Mutating a minibinder against an HNH endonuclease

The target is an HNH endonuclease: MDNPIVPYVTPWTGESTTAAPVTVTAAGVAYTDPVQDALARDLDGTLWALCEGTATGKPQYAAELHPERQRTAMEGLLCACCRRPAGRNEHGMLWVLPILDDSVDTRWEGVRSAIPPMCEPCSTSAPLLCPRLRDGHVQLRVREAELIGVLGTLYPRPGSQKAPDPDAIVLYDSPDMPFVIARQAVRELRRTTVVAFAAAAP

The starting binder is: MSEEEIAEMLAKLDAVAELFKTAKPKHRPKIRKQAEFYFFKKSQEMDEDDLKELKELKKSFEKRLDEEEKK

Co-folded model of the target and the binder:
């Protein structure tokens, strides 16, 4: 099949993030070019990785989700696949997460997810077509899914000998927020109920 | 929305409009995108009355940017 369903949040080879010099001061990280820095700031002051290009070429199913589309889906509680509103019923909103180990007794409570929720129709088809989910997934009903922060590159304060952490989760109320370049919005999934489970085929 | 919440939003939007005014034309789509994220995020936690107010604010703001592009 040369035209599978491609999730809304999946990046394409025609897309990339801006590679640009950064400057770290006591006030935080900024792009060295003040125009680029201003363009990368949201209205709350969070610095975001800038995306370039268009959704052309081939889908990159294994790559980190597209920062702008992931952010739209996560902040708006939209289906990661079709961007319609995510599935909600009396037991909560639907998340479909890949299983990274074989444990079936994992609580799936307090999970900090960069994967946006999913609508009912896509939850049926996505595991059949998406390589990430084919090898095992869980379906959760989530009653509380607070936006808690971002996933991104956390830069050390000036004078530190530490290297930047490329995959830090930084809470919105953390003093580290001025030192992150965000790529993904993060929700913490609470009061969860596991409603379906599919292990990888042996 | 409270008077403080409205004033904070207006201050943020005024800063974006000033950035838009001084930006090169090629950068303006990204500035609009950041404002879109802001309005979208704000809309997700508002009741029906606040959403009507937010929608009017968004319309007015977009009109400001459109008028700036015509200059």
């Amino acid at each position: 099949m040369d035209n599978p369903i491609v999730p809304y949040v999946t990046p394409w080879t025609g897309e990339s993030t801006t590679a640009a010099p950064v400057t770290v001061t006591a006030a935080g990280v900024a792009y060295t070019d003040p125009v680029q820095d201003a363009l990368a700031r949201d209205l709350d002051g969070t610095l975001w990785a800038l995306c370039e290009g268009t959704a052309t070429g081939k889908p990159q199913y294994a790559a980190e989700l597209h920062p702008e589309r992931q952010r739209t889906a996560m902040e708006g509680l939209l289906c990661a696949c079709c961007r319609r509103p995510a599935g909600r019923n009396e037991h909560g909103m639907l998340w479909v997460l890949p299983i990274l180990d074989d444990s079936v007794d994992t609580r799936w409570e307090g999970v900090r997810s960069a994967i946006p929720p999913m609508c009912e129709p896509c939850s049926t088809s996505a595991p059949l077509l998406c390589p990430r989910l084919r090898d095992g997934h869980v379906q959760l009903r989530v009653r509380e899914a607070e936006l808690i922060g971002v996933l991104g590159t956390l830069y050390p304060r000036p004078g530190s000998q530490k290297a930047p952490d490329p995959d830090a989760i930084v809470l919105y109320d953390s003093p580290d927020m001025p030192f992150v370049i965000a790529r993904q919005a993060v929700r913490e999934l609470r009061r969860t109920t596991v409603v379906a489970f599919a292990a990888a085929a042996p | 929305m409270s008077e403080e919440e409205i004033a904070e939003m207006l201050a943020k939007l005024d800063a974006v409009a000033e950035l838009f005014k001084t930006a090169k034309p090629k950068h303006r789509p990204k500035i609009r995108k950041q404002a879109e994220f802001y309005f979208f995020k704000k809309s997700q936690e508002m009741d029906e009355d606040d959403l009507k107010e937010l929608k009017e604010l968004k319309k007015s703001f977009e009109k400001r940017l459109d008028e700036e592009e015509k200059k």

Every structure and outcome here comes from computational prediction, and none has been confirmed by experiment.

What does p.His27Ile, in the binder's second helix, do to the starting design?

Prediction: The design scores below its parent. His27 rests against the target's Val35 and Leu39, and with isoleucine the binder cannot be placed reliably. Hydrophobic neighbours might seem to invite isoleucine, but the flat ring may fit them better than a branched chain.

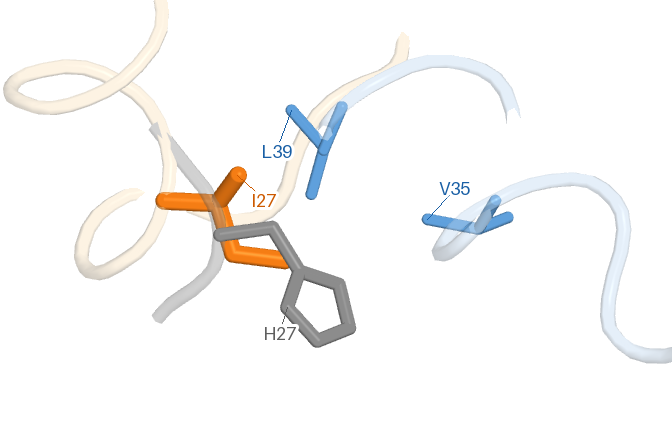
The p.His27Ile site, with the old side chain gray, the new one orange, and target Val35 and Leu39 blue. Each close-up shows one of several predicted models, with close polar atoms joined by dashes; the text goes by what most predictions agree on, which may be fewer bonds.

How does p.Gln34Phe, further along that helix, fare?

Prediction: Predicted affinity decreases. Gln34 hydrogen-bonds to the target's Leu39 backbone and to Arg71, while lying against Arg41 and Asp42. Phenylalanine cannot make those bonds, which may be why no dependable binding arrangement emerges.

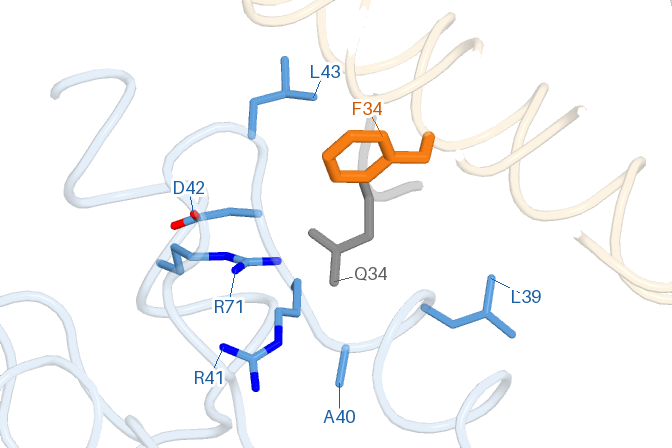
The p.Gln34Phe site beside target Leu39, Arg41, Asp42 and Arg71.

What if p.Tyr38Trp enlarges an aromatic residue in the second helix?

Prediction: It scores below the parent. Tyr38 touches target Leu43, whereas the tryptophan design has an uncertain position on the target. The larger ring may not fit the available space.

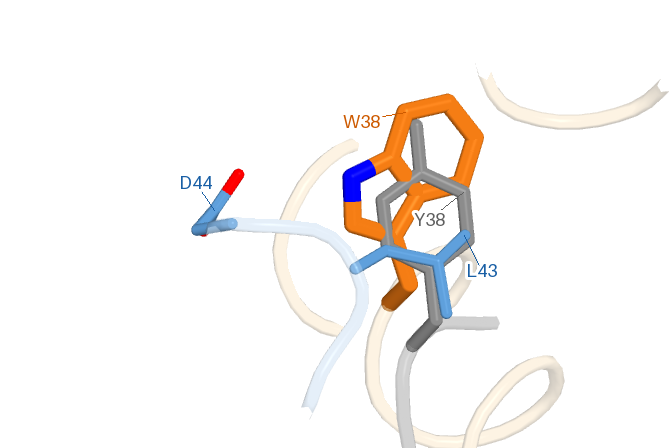
The p.Tyr38Trp site with target Leu43 and Asp44.

What follows when p.Val16Ala shortens a side chain in the first helix?

Prediction: Predicted affinity increases greatly, and this design becomes the parent. Alanine keeps valine's contact with target Leu43. Elsewhere, binder Tyr38 gains contact with target Asp44, and binder Lys41 with target Leu147, while binder Lys30 loses its hydrogen bond to the target's Cys51 backbone and binder Phe37 leaves target Glu68. The smaller residue may let the helices settle more favorably around Leu43.

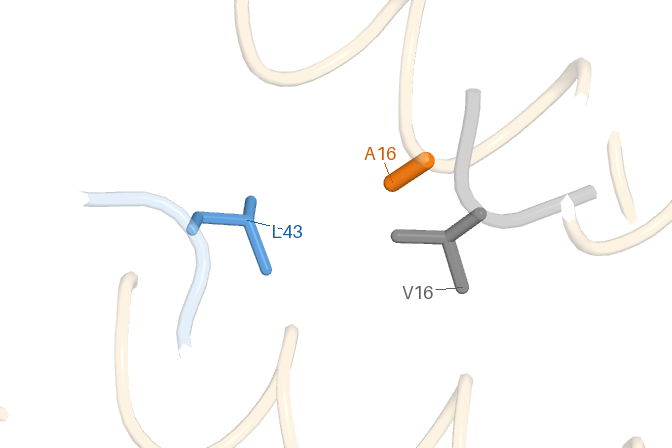
The p.Val16Ala site next to target Leu43.

How does the second helix take a larger hydrophobic residue, p.Ile31Phe?

Prediction: The design scores below the parent. Ile31 contacts target Leu39, and phenylalanine reaches Ala38 as well. However, binder Leu19 loses that same Ala38, and binder Tyr38 loses target Asp44, suggesting that the ring gains its contact by displacing others.

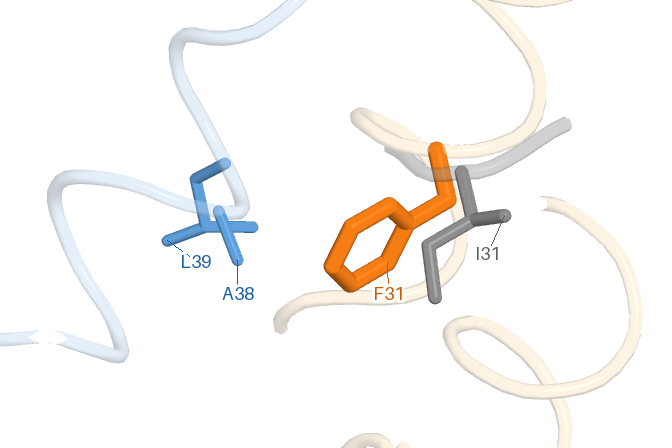
The p.Ile31Phe site with target Ala38 and Leu39.

What does reversing a charge in the second helix with p.Lys41Glu do?

Prediction: Predicted affinity decreases sharply. Lys41 forms a salt bridge with target Asp44 and lies against Leu147. Glutamate gives up both and, although it touches target Glu75, puts negative charge near that residue and Asp44. Binder Glu45 also ends up near target Glu146. Repulsion is a likely cause.

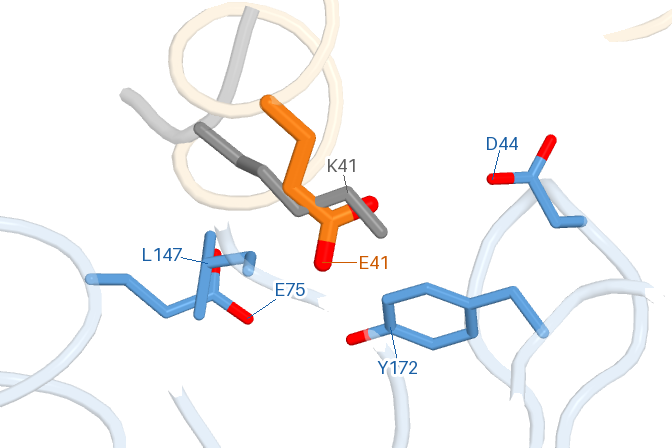
The p.Lys41Glu site among target Asp44, Glu75 and Leu147.

What comes of p.Leu13Val + p.Gln44Trp, one mutation in each helix?

Prediction: The pair scores below the parent. Binder position 13 only grazes target Leu43 with either residue. Gln44 brushes target Glu75 and Leu77, and tryptophan sits more fully against Leu77. These contacts do not explain the decline.

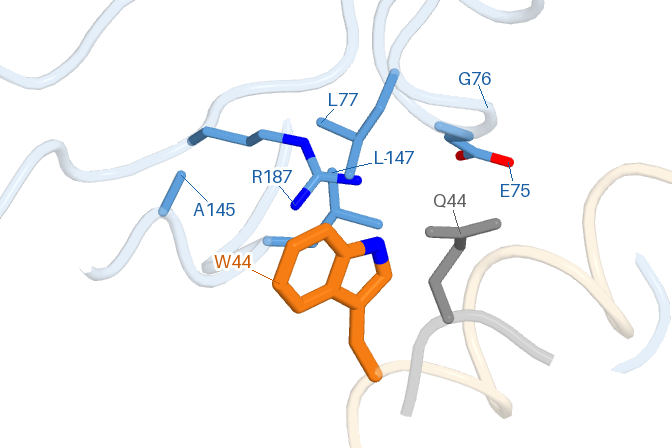
The p.Gln44Trp site near target Glu75, Gly76 and Leu77.

Where does p.Phe37Asp + p.Lys41Arg, both in the second helix, land?

Prediction: It lands below the parent. Arginine preserves the salt bridge to target Asp44 and the contact with Leu147. Aspartate loses phenylalanine's packing against target Arg71 and Thr72 and scarcely reaches Glu75. Binder Gln34 also loses its bond to target Arg71 and trades packing on Arg41 for a backbone hydrogen bond. Losing the ring looks the likelier cost, though neither mutation is tested alone.

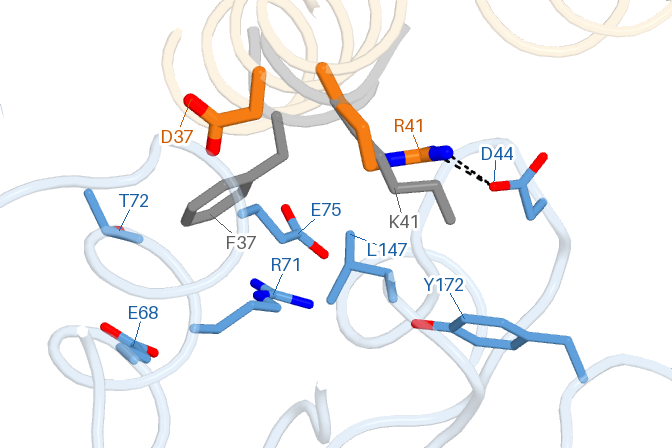
The p.Phe37Asp + p.Lys41Arg sites with target Asp44, Arg71, Thr72 and Leu147.

What about neighbouring mutations in the first helix, p.Lys12Arg + p.Leu13Glu?

Prediction: The design scores far below the parent. Lys12 lies against target Leu43 and forms a salt bridge with Asp44, while binder Leu13 skims Leu43. After the change, no trustworthy complex is predicted. Arginine's shape or a new negative charge near Asp44 could be responsible.

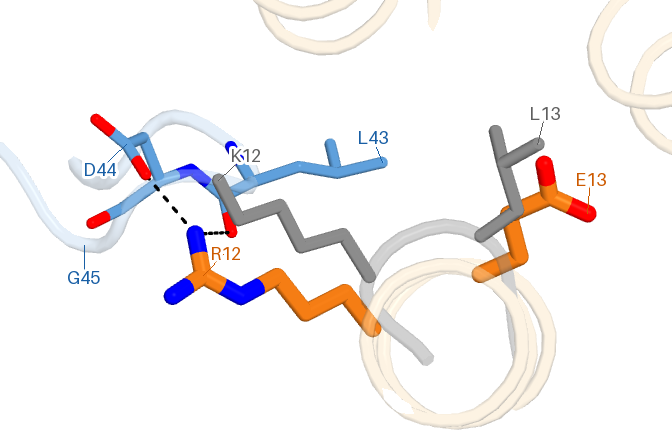
The p.Lys12Arg + p.Leu13Glu sites beside target Leu43, Asp44 and Gly45.

How does p.Lys41Asp + p.Gln44Trp in the second helix compare?

Prediction: There is a large decrease in predicted affinity. Tryptophan replaces glutamine's light contacts with packing against target Leu77, Arg88, Met93, Trp95 and Arg143 through Ala145, plus a backbone hydrogen bond to Arg88. Aspartate, however, loses lysine's hold on target Asp44 and Leu147 and hardly meets Leu77. As with glutamate at binder position 41, losing the salt bridge probably matters, and broad new packing does not rescue the design.

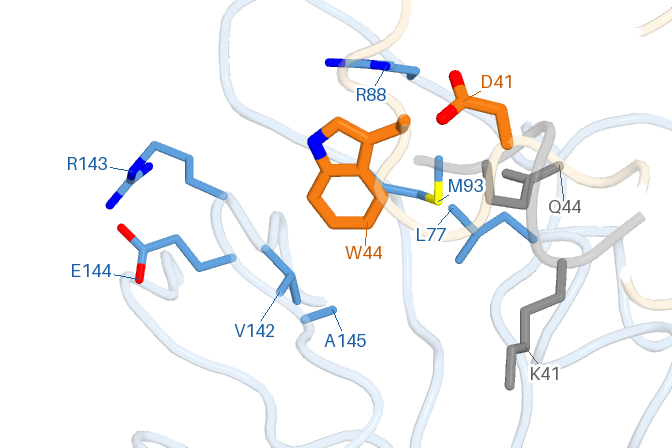
The p.Lys41Asp + p.Gln44Trp sites near target Leu77, Arg88 and Met93, with the old binder laid onto the new pose.

What happens when p.Phe40Met swaps a ring for a flexible chain in the second helix?

Prediction: The design scores far above the parent and replaces it. Phe40 contacts target Gly76, whereas methionine reaches Thr72 and Glu75 too. Its flexibility probably lets it follow this helical surface more closely than a rigid ring can.

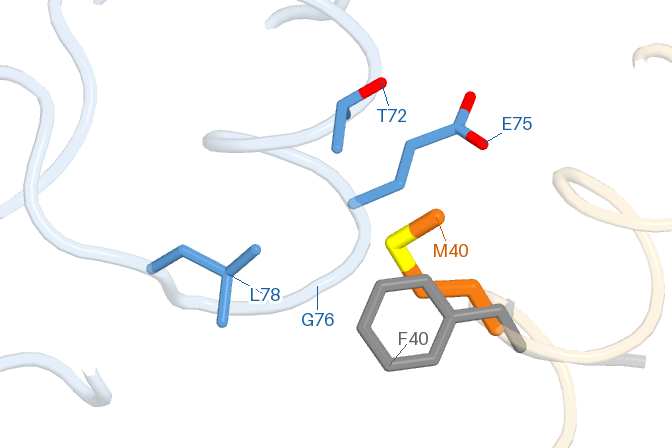
The p.Phe40Met site with target Thr72, Glu75, Gly76 and Leu78.

What is the effect of p.Ile6Val in the first helix?

Prediction: The design scores about level with the parent, which is retained. Neither residue makes lasting contact with the target.

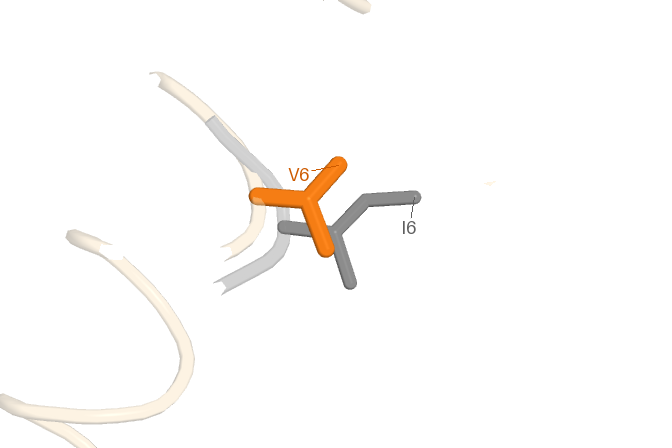
The p.Ile6Val site, with no target residue close enough to draw.

And what of p.Glu8Asp in the same helix?

Prediction: Predicted affinity is essentially unchanged, and the parent stays. The charge is preserved, and neither side chain consistently meets the target.

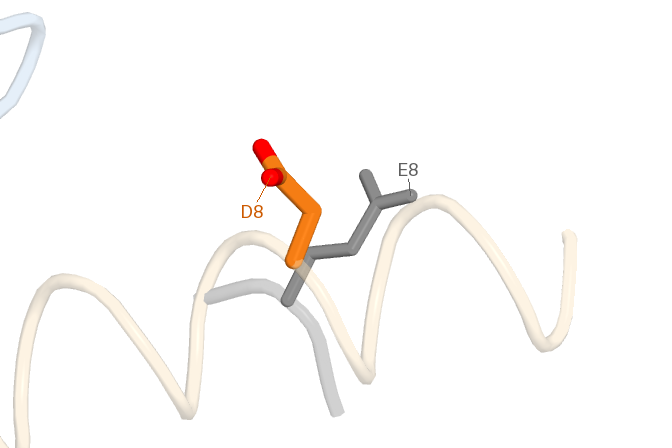
The p.Glu8Asp site, with no target residue within drawing range.

How does p.Lys12Arg + p.Ile31Lys, spanning both helices, turn out?

Prediction: Predicted affinity decreases steeply. Arg12 hydrogen-bonds to the target's Leu43 backbone but loses lysine's packing and its salt bridge to Asp44. Binder Lys31 exchanges isoleucine's packing on target Leu39 for a bond to the Ala38 backbone. The binder shifts, separating its Leu19 from target Ala38 and breaking its Gln34 bond to target Arg71. The new hydrogen bonds seem poor compensation, though the blame cannot be divided between the mutations.

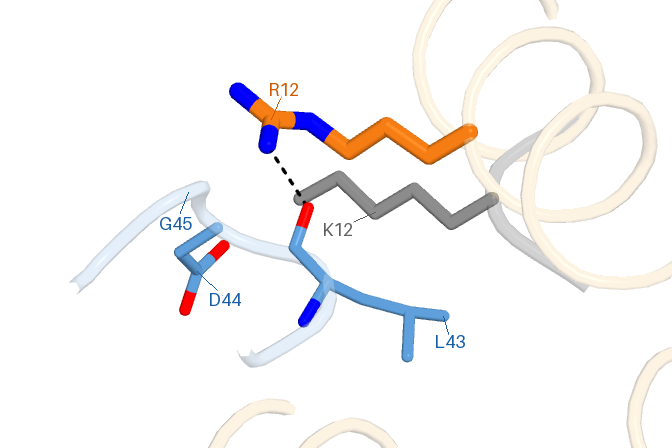
The p.Lys12Arg site next to target Leu43, Asp44 and Gly45.

What does p.Phe37His + p.Gln44Val do in the second helix?

Prediction: Predicted affinity increases, and both mutations are carried forward. In this parent, Phe37 lies against target Glu68, Arg71 and Thr72. Histidine keeps that packing, extends it to Glu75, and hydrogen-bonds to Glu68, Arg71 and Glu75. Valine settles against target Gly76 and Leu77, which glutamine only brushes. Binder Lys33 and Lys41 also gain contact with target Glu68 and Glu75, respectively. A polar ring plausibly suits the charged patch, and valine the nonpolar one, but their contributions are not separated.

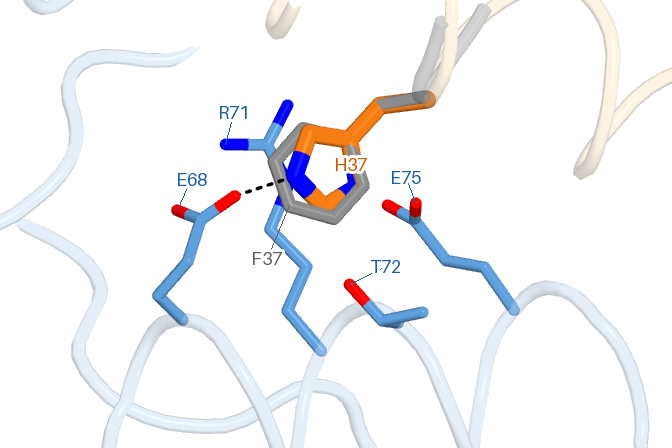
The p.Phe37His site among target Glu68, Arg71, Thr72 and Glu75.

What results from removing a second-helix charge with p.Lys30Gln?

Prediction: The design roughly ties with the parent and is not adopted. Glutamine keeps lysine's contact with target Leu39 and adds a hydrogen bond to its backbone. Binder Gln34 gains a bond to the target's Arg41 backbone, but binder His37 loses its bond to target Arg71. The changes may cancel.

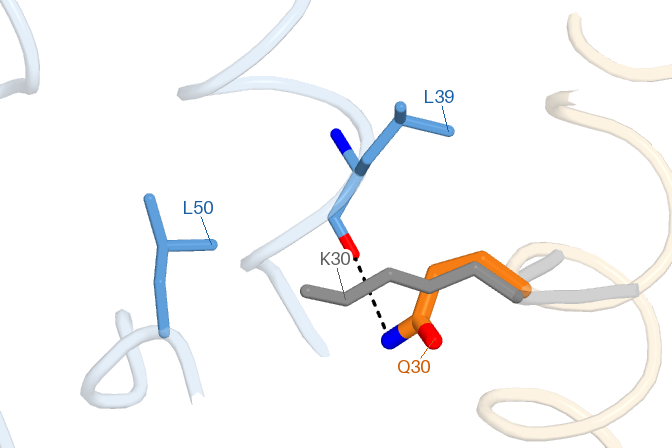
The p.Lys30Gln site with target Leu39 and Leu50.

How does a new ring in each helix, p.Lys12His + p.Gln34Tyr, fare?

Prediction: It scores far below the parent. Lys12's salt bridge to target Asp44 and Gln34's bonds to target Leu39 and Arg71 give way to a complex too uncertain to interpret. Neither ring is likely to reproduce the reach and bonding of the side chain it replaces.

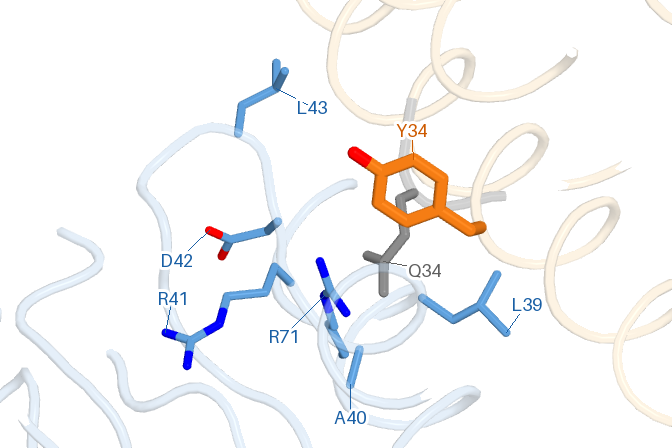
The p.Gln34Tyr site beside target Leu39, Arg41, Asp42 and Arg71.

What follows from p.Gln34Trp + p.His37Met in the second helix?

Prediction: Predicted affinity decreases greatly. Trp34 still bonds to the target's Leu39 backbone, but loses the packing on Arg41 and Asp42 and merely rests against Arg71. Binder Met37 touches target Arg71 and Thr72 without histidine's hydrogen bonds. Binder Lys30 trades target Leu39 for a salt bridge with Glu68, while binder Lys33 and Tyr38 lose target Glu68 and Asp44, respectively. Dismantling the polar network around Arg71 is a plausible cause.

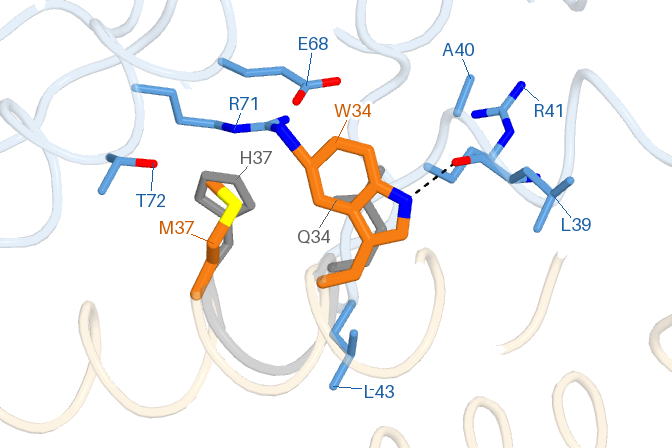
The p.Gln34Trp + p.His37Met sites with target Leu39, Glu68, Arg71 and Thr72.

The best design carries p.Val16Ala + p.Phe37His + p.Phe40Met + p.Gln44Val. It scores far above the start, and its interface is predicted with confidence.

Its sequence is: MSEEEIAEMLAKLDAAAELFKTAKPKHRPKIRKQAEHYFMKKSVEMDEDDLKELKELKKSFEKRLDEEEKK

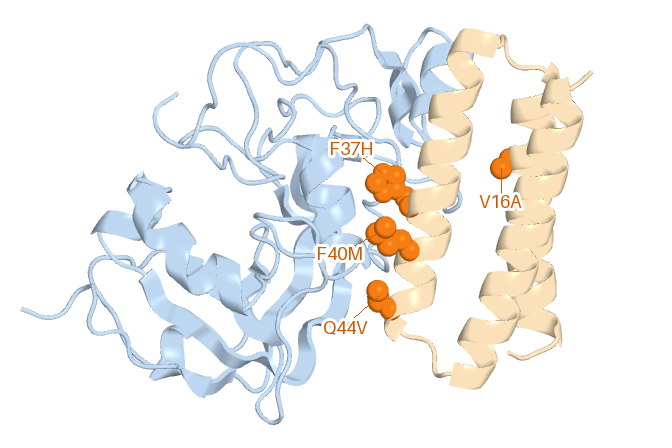
The final complex, with the target pale blue, the binder pale orange, and side chains that differ from the start as orange spheres.

What, then, does this target want from a binder? Around the target's Leu43 and Asp44 loop, the predictions favor a small alanine at binder position 16, tyrosine at 38, and lysines at 12 and 41 to supply salt bridges. Binder His27, Lys30 and Ile31 cover target Leu39, with glutamine tolerated at 30, and binder Leu19 covers target Ala38.

Along the target's stretch from Glu68 to Leu78, the predictions favor hydrogen bonding followed by nonpolar packing. That means glutamine at binder position 34, flexible methionine at 40, and histidine at 37 together with compact valine at 44.

They disfavor an acidic residue at binder position 41, aromatic residues at 34, isoleucine at 27, and extra bulk at 31 or 38. Replacing Lys12, removing the ring at 37, or placing lysine at 31 or tryptophan at 44 also looks unfavorable, though only paired mutations support this. Conservative changes at 6 and 8, away from the interface, make little predicted difference.